# A helical minibinder against an MmcQ/YjbR family protein

The surface covered by this binder combined exposed tryptophans, a histidine-bearing strand region and several arginines. It belonged to an MmcQ/YjbR family DNA-binding protein from Alphaproteobacteria, and the 63-residue minibinder met it mainly through two helices. All structures and effects on binding here came from computational prediction, not measurement.

Target sequence: MPSTPEEVRRLAGSLPEVTEGAHNGHPDFRILGRIFATLWVEEERLVLRLSHAQQVEWIEAEPNLFEAVDGAWGRRGWTSLTLWEADEDRLAAALLAAWREVAPAAYDQL

Starting binder: VKPKWQKEADEFLDEFEEYLEEDEYILLLILYMEAGATGDDKAFEKYLKKLKKKAKKKRKKRQ

Predicted complex (target, then binder):
């Protein structure tokens, strides 16, 4: 079953200490105030902060699903996920990976 | 071929990322991606100019 923007909101909201905000009508998801994902509802894309290692690995393995954001943002781990190419399990794993990438810094600020 | 506004974004982040508040970082990213999707970089350029001024001011105060 292809993933939907509504599934993103549900799955991200189930992760510890996650809050949802928005900028210019585009939802964003934060762990303790630090962004790890932004959702593009009309485009059916999820943009995630990944480690460089995960970004390279995931794009090589699944190039129809993942693409680096152009320029310096991509070099900082920001990676686009095409929702209709992902099932729920893959989407959940991707959201968790982004959450885990950002979590240490978020918890350290406490 | 990289558009000028993307090159400006690269240079800005390389130099000033540490001076951005989280909400500023998020809005800049959102505007960057909107510019890429629509081909209209006006909102991104306007906000980038504002952030450059604020970031230079913050760097100056830390010195």
């Amino acid at each position: 079953m292809p993933s939907t923007p509504e599934e993103v909101r549900r799955l991200a909201g189930s992760l510890p200490e996650v809050t949802e905000g928005a900028h210019n009508g585009h939802p964003d998801f934060r762990i303790l105030g630090r962004i790890f994902a932004t959702l593009w509802v009309e485009e059916e894309r999820l943009v995630l902060r990944l480690s460089h290692a995960q970004q390279v690995e995931w794009i090589e393995a699944e190039p129809n699903l993942f693409e680096a954001v152009d320029g310096a943002w991509g070099r900082r781990g920001w990676t686009s996920l095409t929702l209709w190419e992902a099932d729920e399990d893959r989407l959940a794993a991707a959201l968790l990976a982004a959450w885990r990438e950002v979590a240490p810094a978020a918890y350290d600020q406490l | 071929v990289k558009p000028k506004w993307q090159k400006e974004a690269d240079e800005f982040l390389d130099e000033f990322e540490e001076y951005l508040e989280e909400d500023e970082y998020i809005l800049l990213l959102i505007l960057y991606m909107e510019a890429g999707a629509t081909g209209d970089d006006k909102a991104f350029e306007k906000y980038l100019k504002k952030l450059k001024k604020k970031a230079k001011k913050k760097r100056k105060k830390r010195q």

Binder helix 1 lay along target A72, W73, R75 and R76, while helix 2 reached from target I35 and H23 across to W73, W78 and W40. Each variant was compared with the reference, the best design up to that point. Below, residues belong to the binder unless labelled as the target's.

## Helix 2 and its flanking contacts

The first variant was D10→T/I26→V/E34→Q. D10 had touched target A72 and paired with R75, I26 had packed against target H23 and I35, and E34 had hydrogen-bonded to target N24 and H26. This binder was predicted to bind more weakly than the reference. V26 and Q34 kept their partners, but T10 offered only a hydrogen bond to target R75, so the lost charge and backbone contact may have mattered.

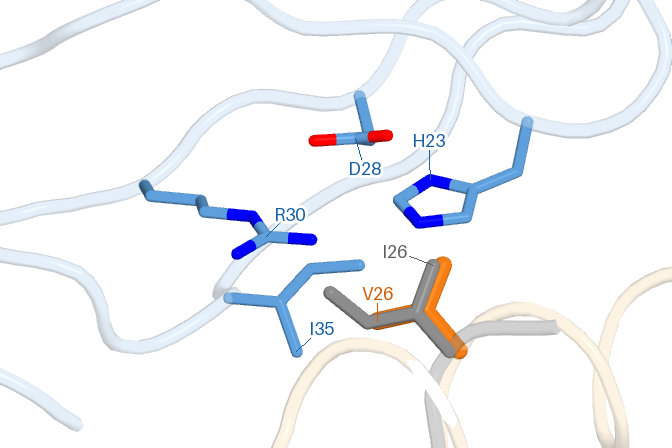
I26→V beside target H23, D28, R30 and I35, with the old side chain gray, the new one orange and target residues blue. Throughout, dashed lines are the polar contacts of just the one model drawn; the discussion ignores those that don't recur across predictions.

In L27→F/I30→V, the leucine had touched target H23, and the isoleucine target H26, T38 and W40. The pair left the predicted association about the same and was not kept. F27 added target N24, while V30 settled against target H23 and W40, perhaps an even trade.

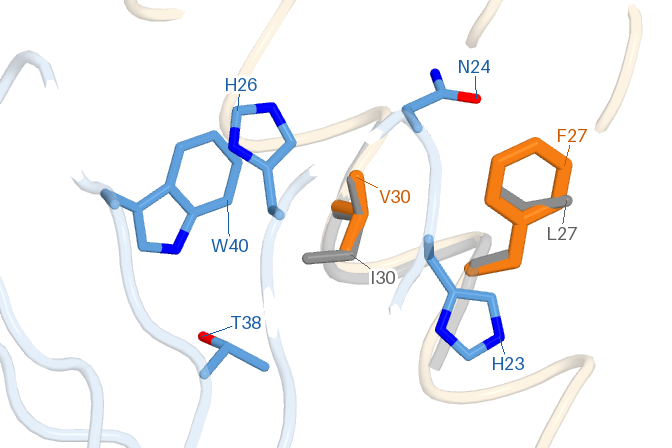
I30→V and L27→F near target H23, N24, H26, T38 and W40.

L13→D/D23→Q/Y25→Q replaced a leucine lying on target A72, W73 and R76, an aspartate paired with target R30, and a tyrosine against target W73 and W78. This was a large downgrade to predicted binding. D13 and Q23 found no stable partners, and Q25 left target W78 for R76. Stripping nonpolar cover from the tryptophans was a likely cost.

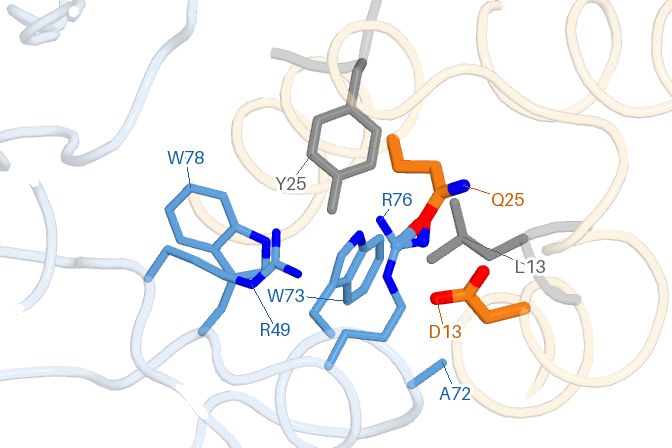
Y25→Q and L13→D among target R49, A72, W73, R76 and W78.

K2→L/I30→V/M33→I altered a lysine near the like-charged target R75, along with the isoleucine and methionine resting on target W40. The model gave tighter binding, and this became the reference. L2 touched target G71, V30 met target H23, H26 and W40, and I33 still covered target W40 and V47. Relieved repulsion or a less flexible side chain at 33 could have helped.

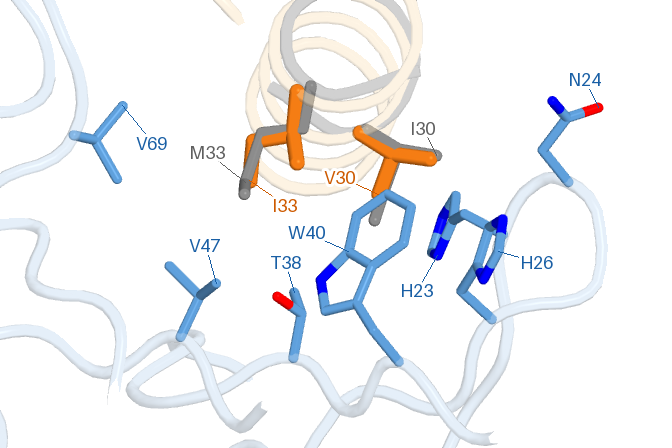
I30→V and M33→I near target H23, H26, W40 and V47.

## Around target W73 and the arginines

L27→S/L28→E/L29→V changed consecutive leucines, the first against target H23, the second against W73 and the third against W73 and W78. The variant showed much poorer predicted binding. S27 hydrogen-bonded to target H23 and the others kept their partners, but D23 lost its salt bridge to target R30. Smaller or charged side chains probably covered these rings less well.

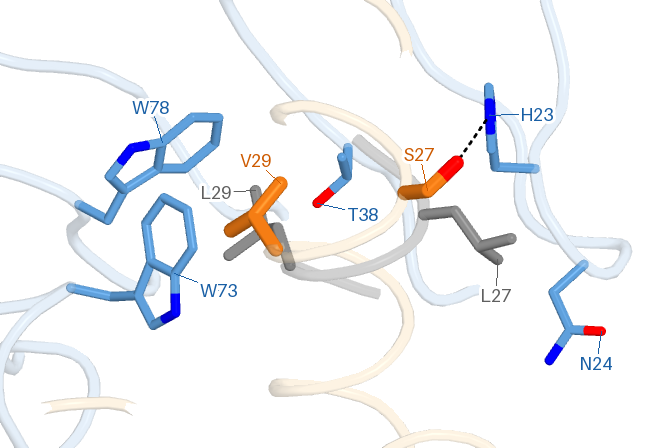
L29→V and L27→S near target H23, W73 and W78.

Next came L2→N/E17→W/D23→T. L2 had touched target G71, while E17 and D23 had formed salt bridges with target R76 and R30. Computed binding was weaker than the reference's. N2 lost contact, W17 lay against target R76, and T23 kept only a hydrogen bond to target H23. Neutral residues apparently replaced the carboxylates poorly.

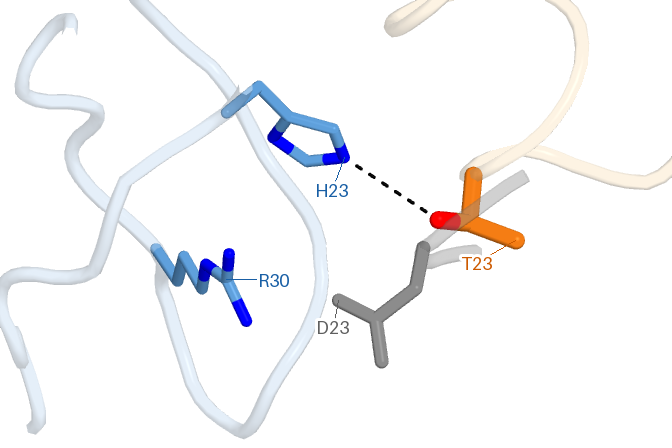
D23→T beside target H23 and R30.

In L13→Q/L29→V/L31→V, L13 had rested on target W73 and R76, L29 had spanned target W73 and W78, and L31 had grazed target N24. The substitutions greatly weakened the modelled association. V31 remained peripheral, V29 no longer reached target W78, and Q13 touched target A72, W73 and R76. An amide can occupy a leucine's place without supplying its hydrophobic surface, which may have contributed.

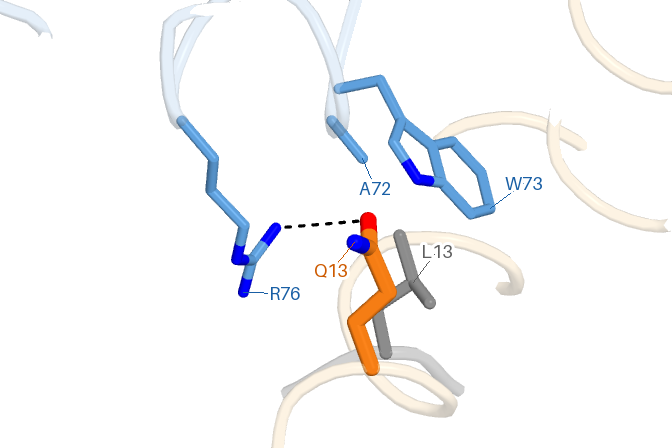
L13→Q against target A72, W73 and R76.

E17→H/I26→L/Y32→F involved the glutamate paired with target R76, an isoleucine among target H23, D28, R30 and I35, and a tyrosine hydrogen-bonded to the target D70 backbone. It was a major downgrade in the prediction. H17 hardly reached target R76, L26 lost target R30, and F32 kept its packing but lacked the hydroxyl. The missing polar interactions were plausible causes.

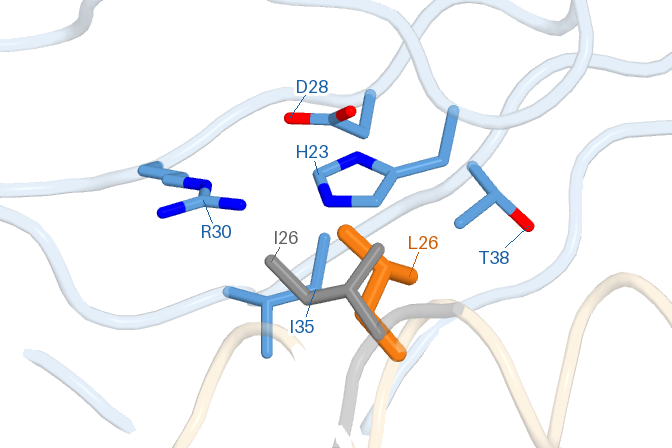
I26→L among target H23, D28, R30, I35 and T38.

D10→Y/Y32→A removed the aspartate paired with target R75 and the ring covering target V69, D70 and W73. Looser binding was predicted. Y10 lay along target G71, A72 and R75 and hydrogen-bonded to the G71 backbone, but A32 touched only target W73. The new ring probably could not repay what was removed.

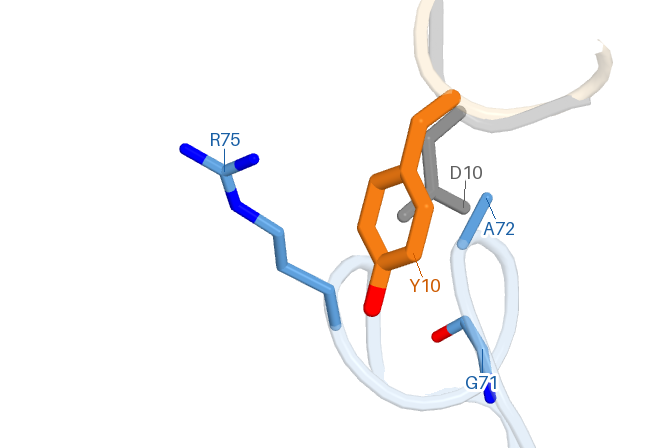
D10→Y beside target G71, A72 and R75.

## The target's histidine patch and helix 1

L2→E/L13→V/V30→Y changed the contacts with target G71, with W73 and R76, and with H23, H26 and W40, respectively. The variant showed far poorer computed binding. E2 had no lasting partner, while V13 kept its neighbours and added target A72. Y30 hydrogen-bonded to target H26 as E34 lost its own bond there, suggesting that the ring crowded this corner.

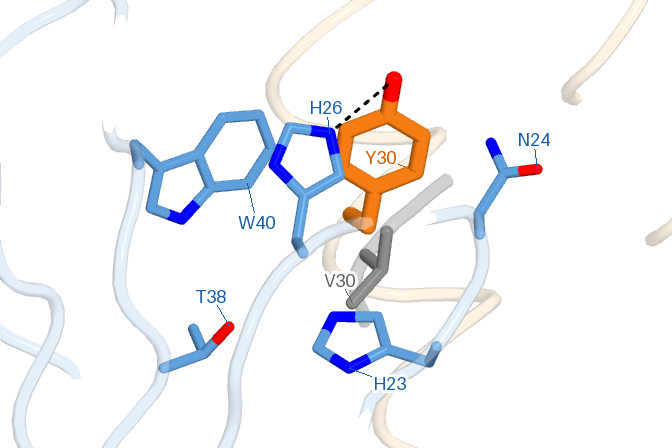
V30→Y near target H23, N24, H26, T38 and W40.

In Q6→K/E22→Y/V30→M, Q6 had brushed target D70, E22 had met target R34 and the I35 backbone, and V30 had sat by target H23, H26 and W40. This binder was expected to bind much more weakly. K6 gained a salt bridge to target D70, Y22 kept the old contacts, and M30 exchanged target H26 for T38. D23 lost its hold on target H23 and R30, possibly because the larger side chains shifted helix 2.

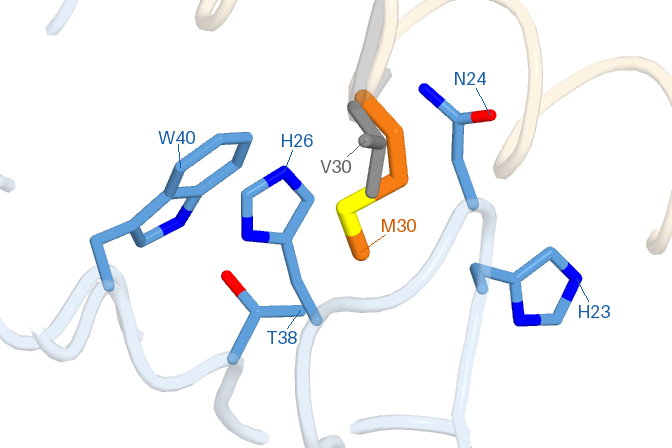
V30→M near target H23, N24, H26, T38 and W40.

A9→G/L13→I/I26→V altered an alanine grazing target W73, the leucine on target W73 and R76, and the isoleucine by target H23, D28, R30 and I35. It strengthened the predicted association and became the reference. G9 made no stable contact and V26 gave up target R30. I13 kept its packing and added a backbone hydrogen bond to target R76, while D14 replaced D10 as the salt-bridge partner of target R75. Helix 1 may have seated better, though no substitution could be credited alone.

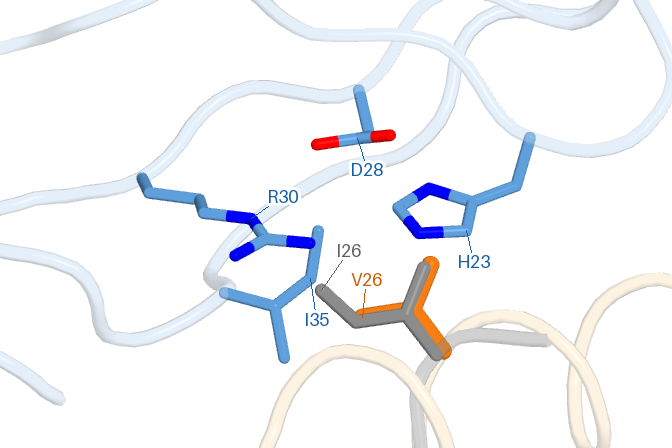
I26→V among target H23, D28, R30 and I35.

## Along the face of helix 2

Y25→F/I33→V/E34→A trimmed a tyrosine hydrogen-bonded to target W78, an isoleucine on target W40 and V47, and the glutamate bonded to target N24 and H26. Predicted binding took a steep downgrade. F25 still touched target W73 and W78, but V33 and A34 retained only target W40. The lost hydrogen bonds and shorter reach probably added up.

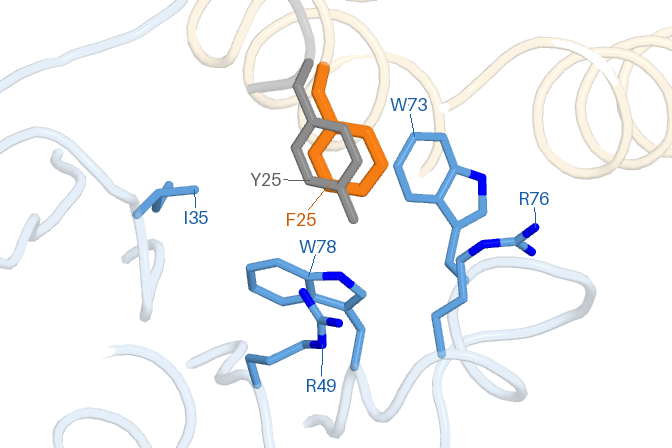
Y25→F among target I35, R49, W73, R76 and W78.

V1→P/L27→F changed a terminal residue with no stable target contact and the leucine on target H23. Modelled binding tightened, making this the reference. P1 stayed free, F27 covered target H23 and N24, and E22 gained a salt bridge to target R49. The broader ring may have helped, although it had brought no net gain alongside I30→V earlier.

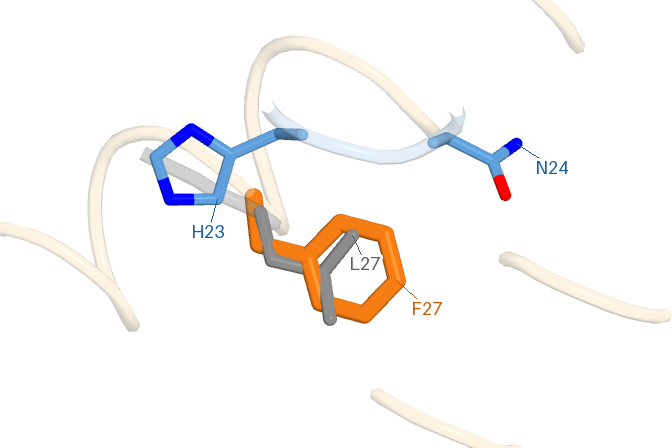
L27→F against target H23 and N24.

In I13→M/E34→A, the isoleucine had packed against target A72, W73 and R76, and the glutamate had bonded to target N24 and H26. The variant showed poorer predicted binding. M13 lost target A72, and A34 again touched only target W40, consistent with a need for hydrogen bonding at 34.

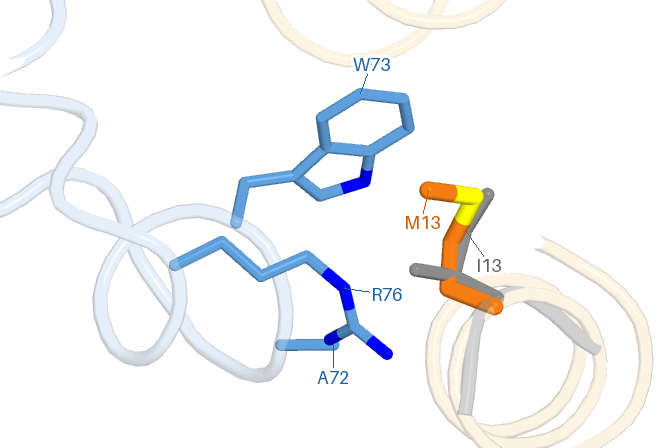
I13→M beside target A72, W73 and R76.

Q6→R/L28→V/L29→I replaced a glutamine hydrogen-bonded to target D70, the leucine on target W73, and its neighbour spanning target W73 and W78. Computed binding was far weaker. R6 formed a salt bridge with target D70, V28 and I29 kept their partners, and E22 lost its pairing with target R49. These contacts did not readily explain so large a drop, though β-branched residues suit helices less well than leucine.

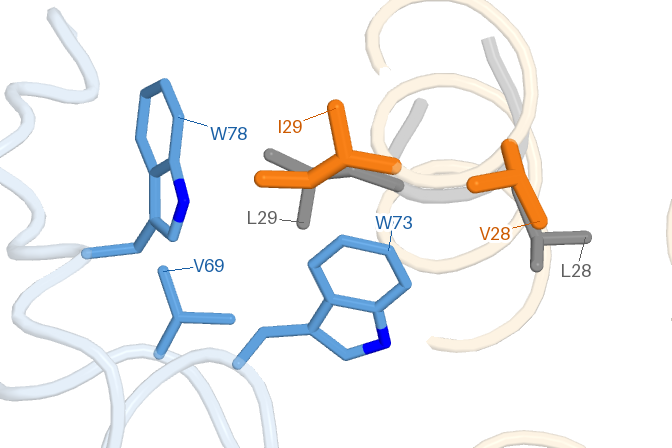
L29→I and L28→V near target V69, W73 and W78.

L29→W/V30→F/E34→T changed the leucine on target W73 and W78, the valine on target H23 and W40, and the glutamate bonded to target N24 and H26. It sharply weakened the predicted association. W29 reached further, to target T38, W40 and V47, and F30 moved from target H23 toward N24 and H26, but T34 lost contact. The added bulk probably fitted poorly despite touching more of the target.

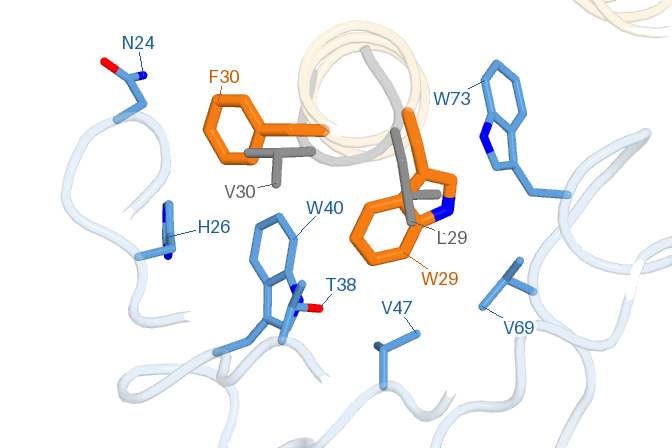
L29→W and V30→F near target N24, H26, T38, W40, V47 and W73.

## What the target's surface favored

The best design carried V1→P/K2→L/A9→G/L13→I/I26→V/L27→F/I30→V/M33→I. It was predicted to bind far better than the starting binder, with a confidently modelled interface.

Final binder: PLPKWQKEGDEFIDEFEEYLEEDEYVFLLVLYIEAGATGDDKAFEKYLKKLKKKAKKKRKKRQ

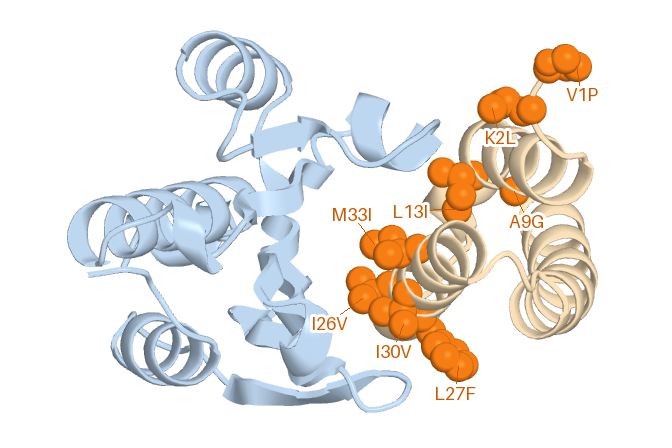
The final complex, with the target pale blue, the binder pale orange and side chains that differ from the start as orange spheres.

Because substitutions came in groups, preferences at single positions remained inferences. The predictions favored a closely fitted nonpolar centre: I13, Y25, L28, L29 and Y32 around target W73 and W78, V26 and F27 against target H23, and V30 and I33 against target W40. Around it they favored acidic side chains at 14, 17, 22 and 23 facing the target's arginines, D10 at the target A72 backbone, the Y25 hydroxyl at target W78, and E34 bonding to target N24 and H26.

The predictions disfavored variants with polar residues at 13, replacements for leucine at 28 or 29, methionine or aromatic rings at 30, or the loss of an acid at 17, 23 or 34. A positive residue at 6 paired with target D70 but rescued neither variant that carried it.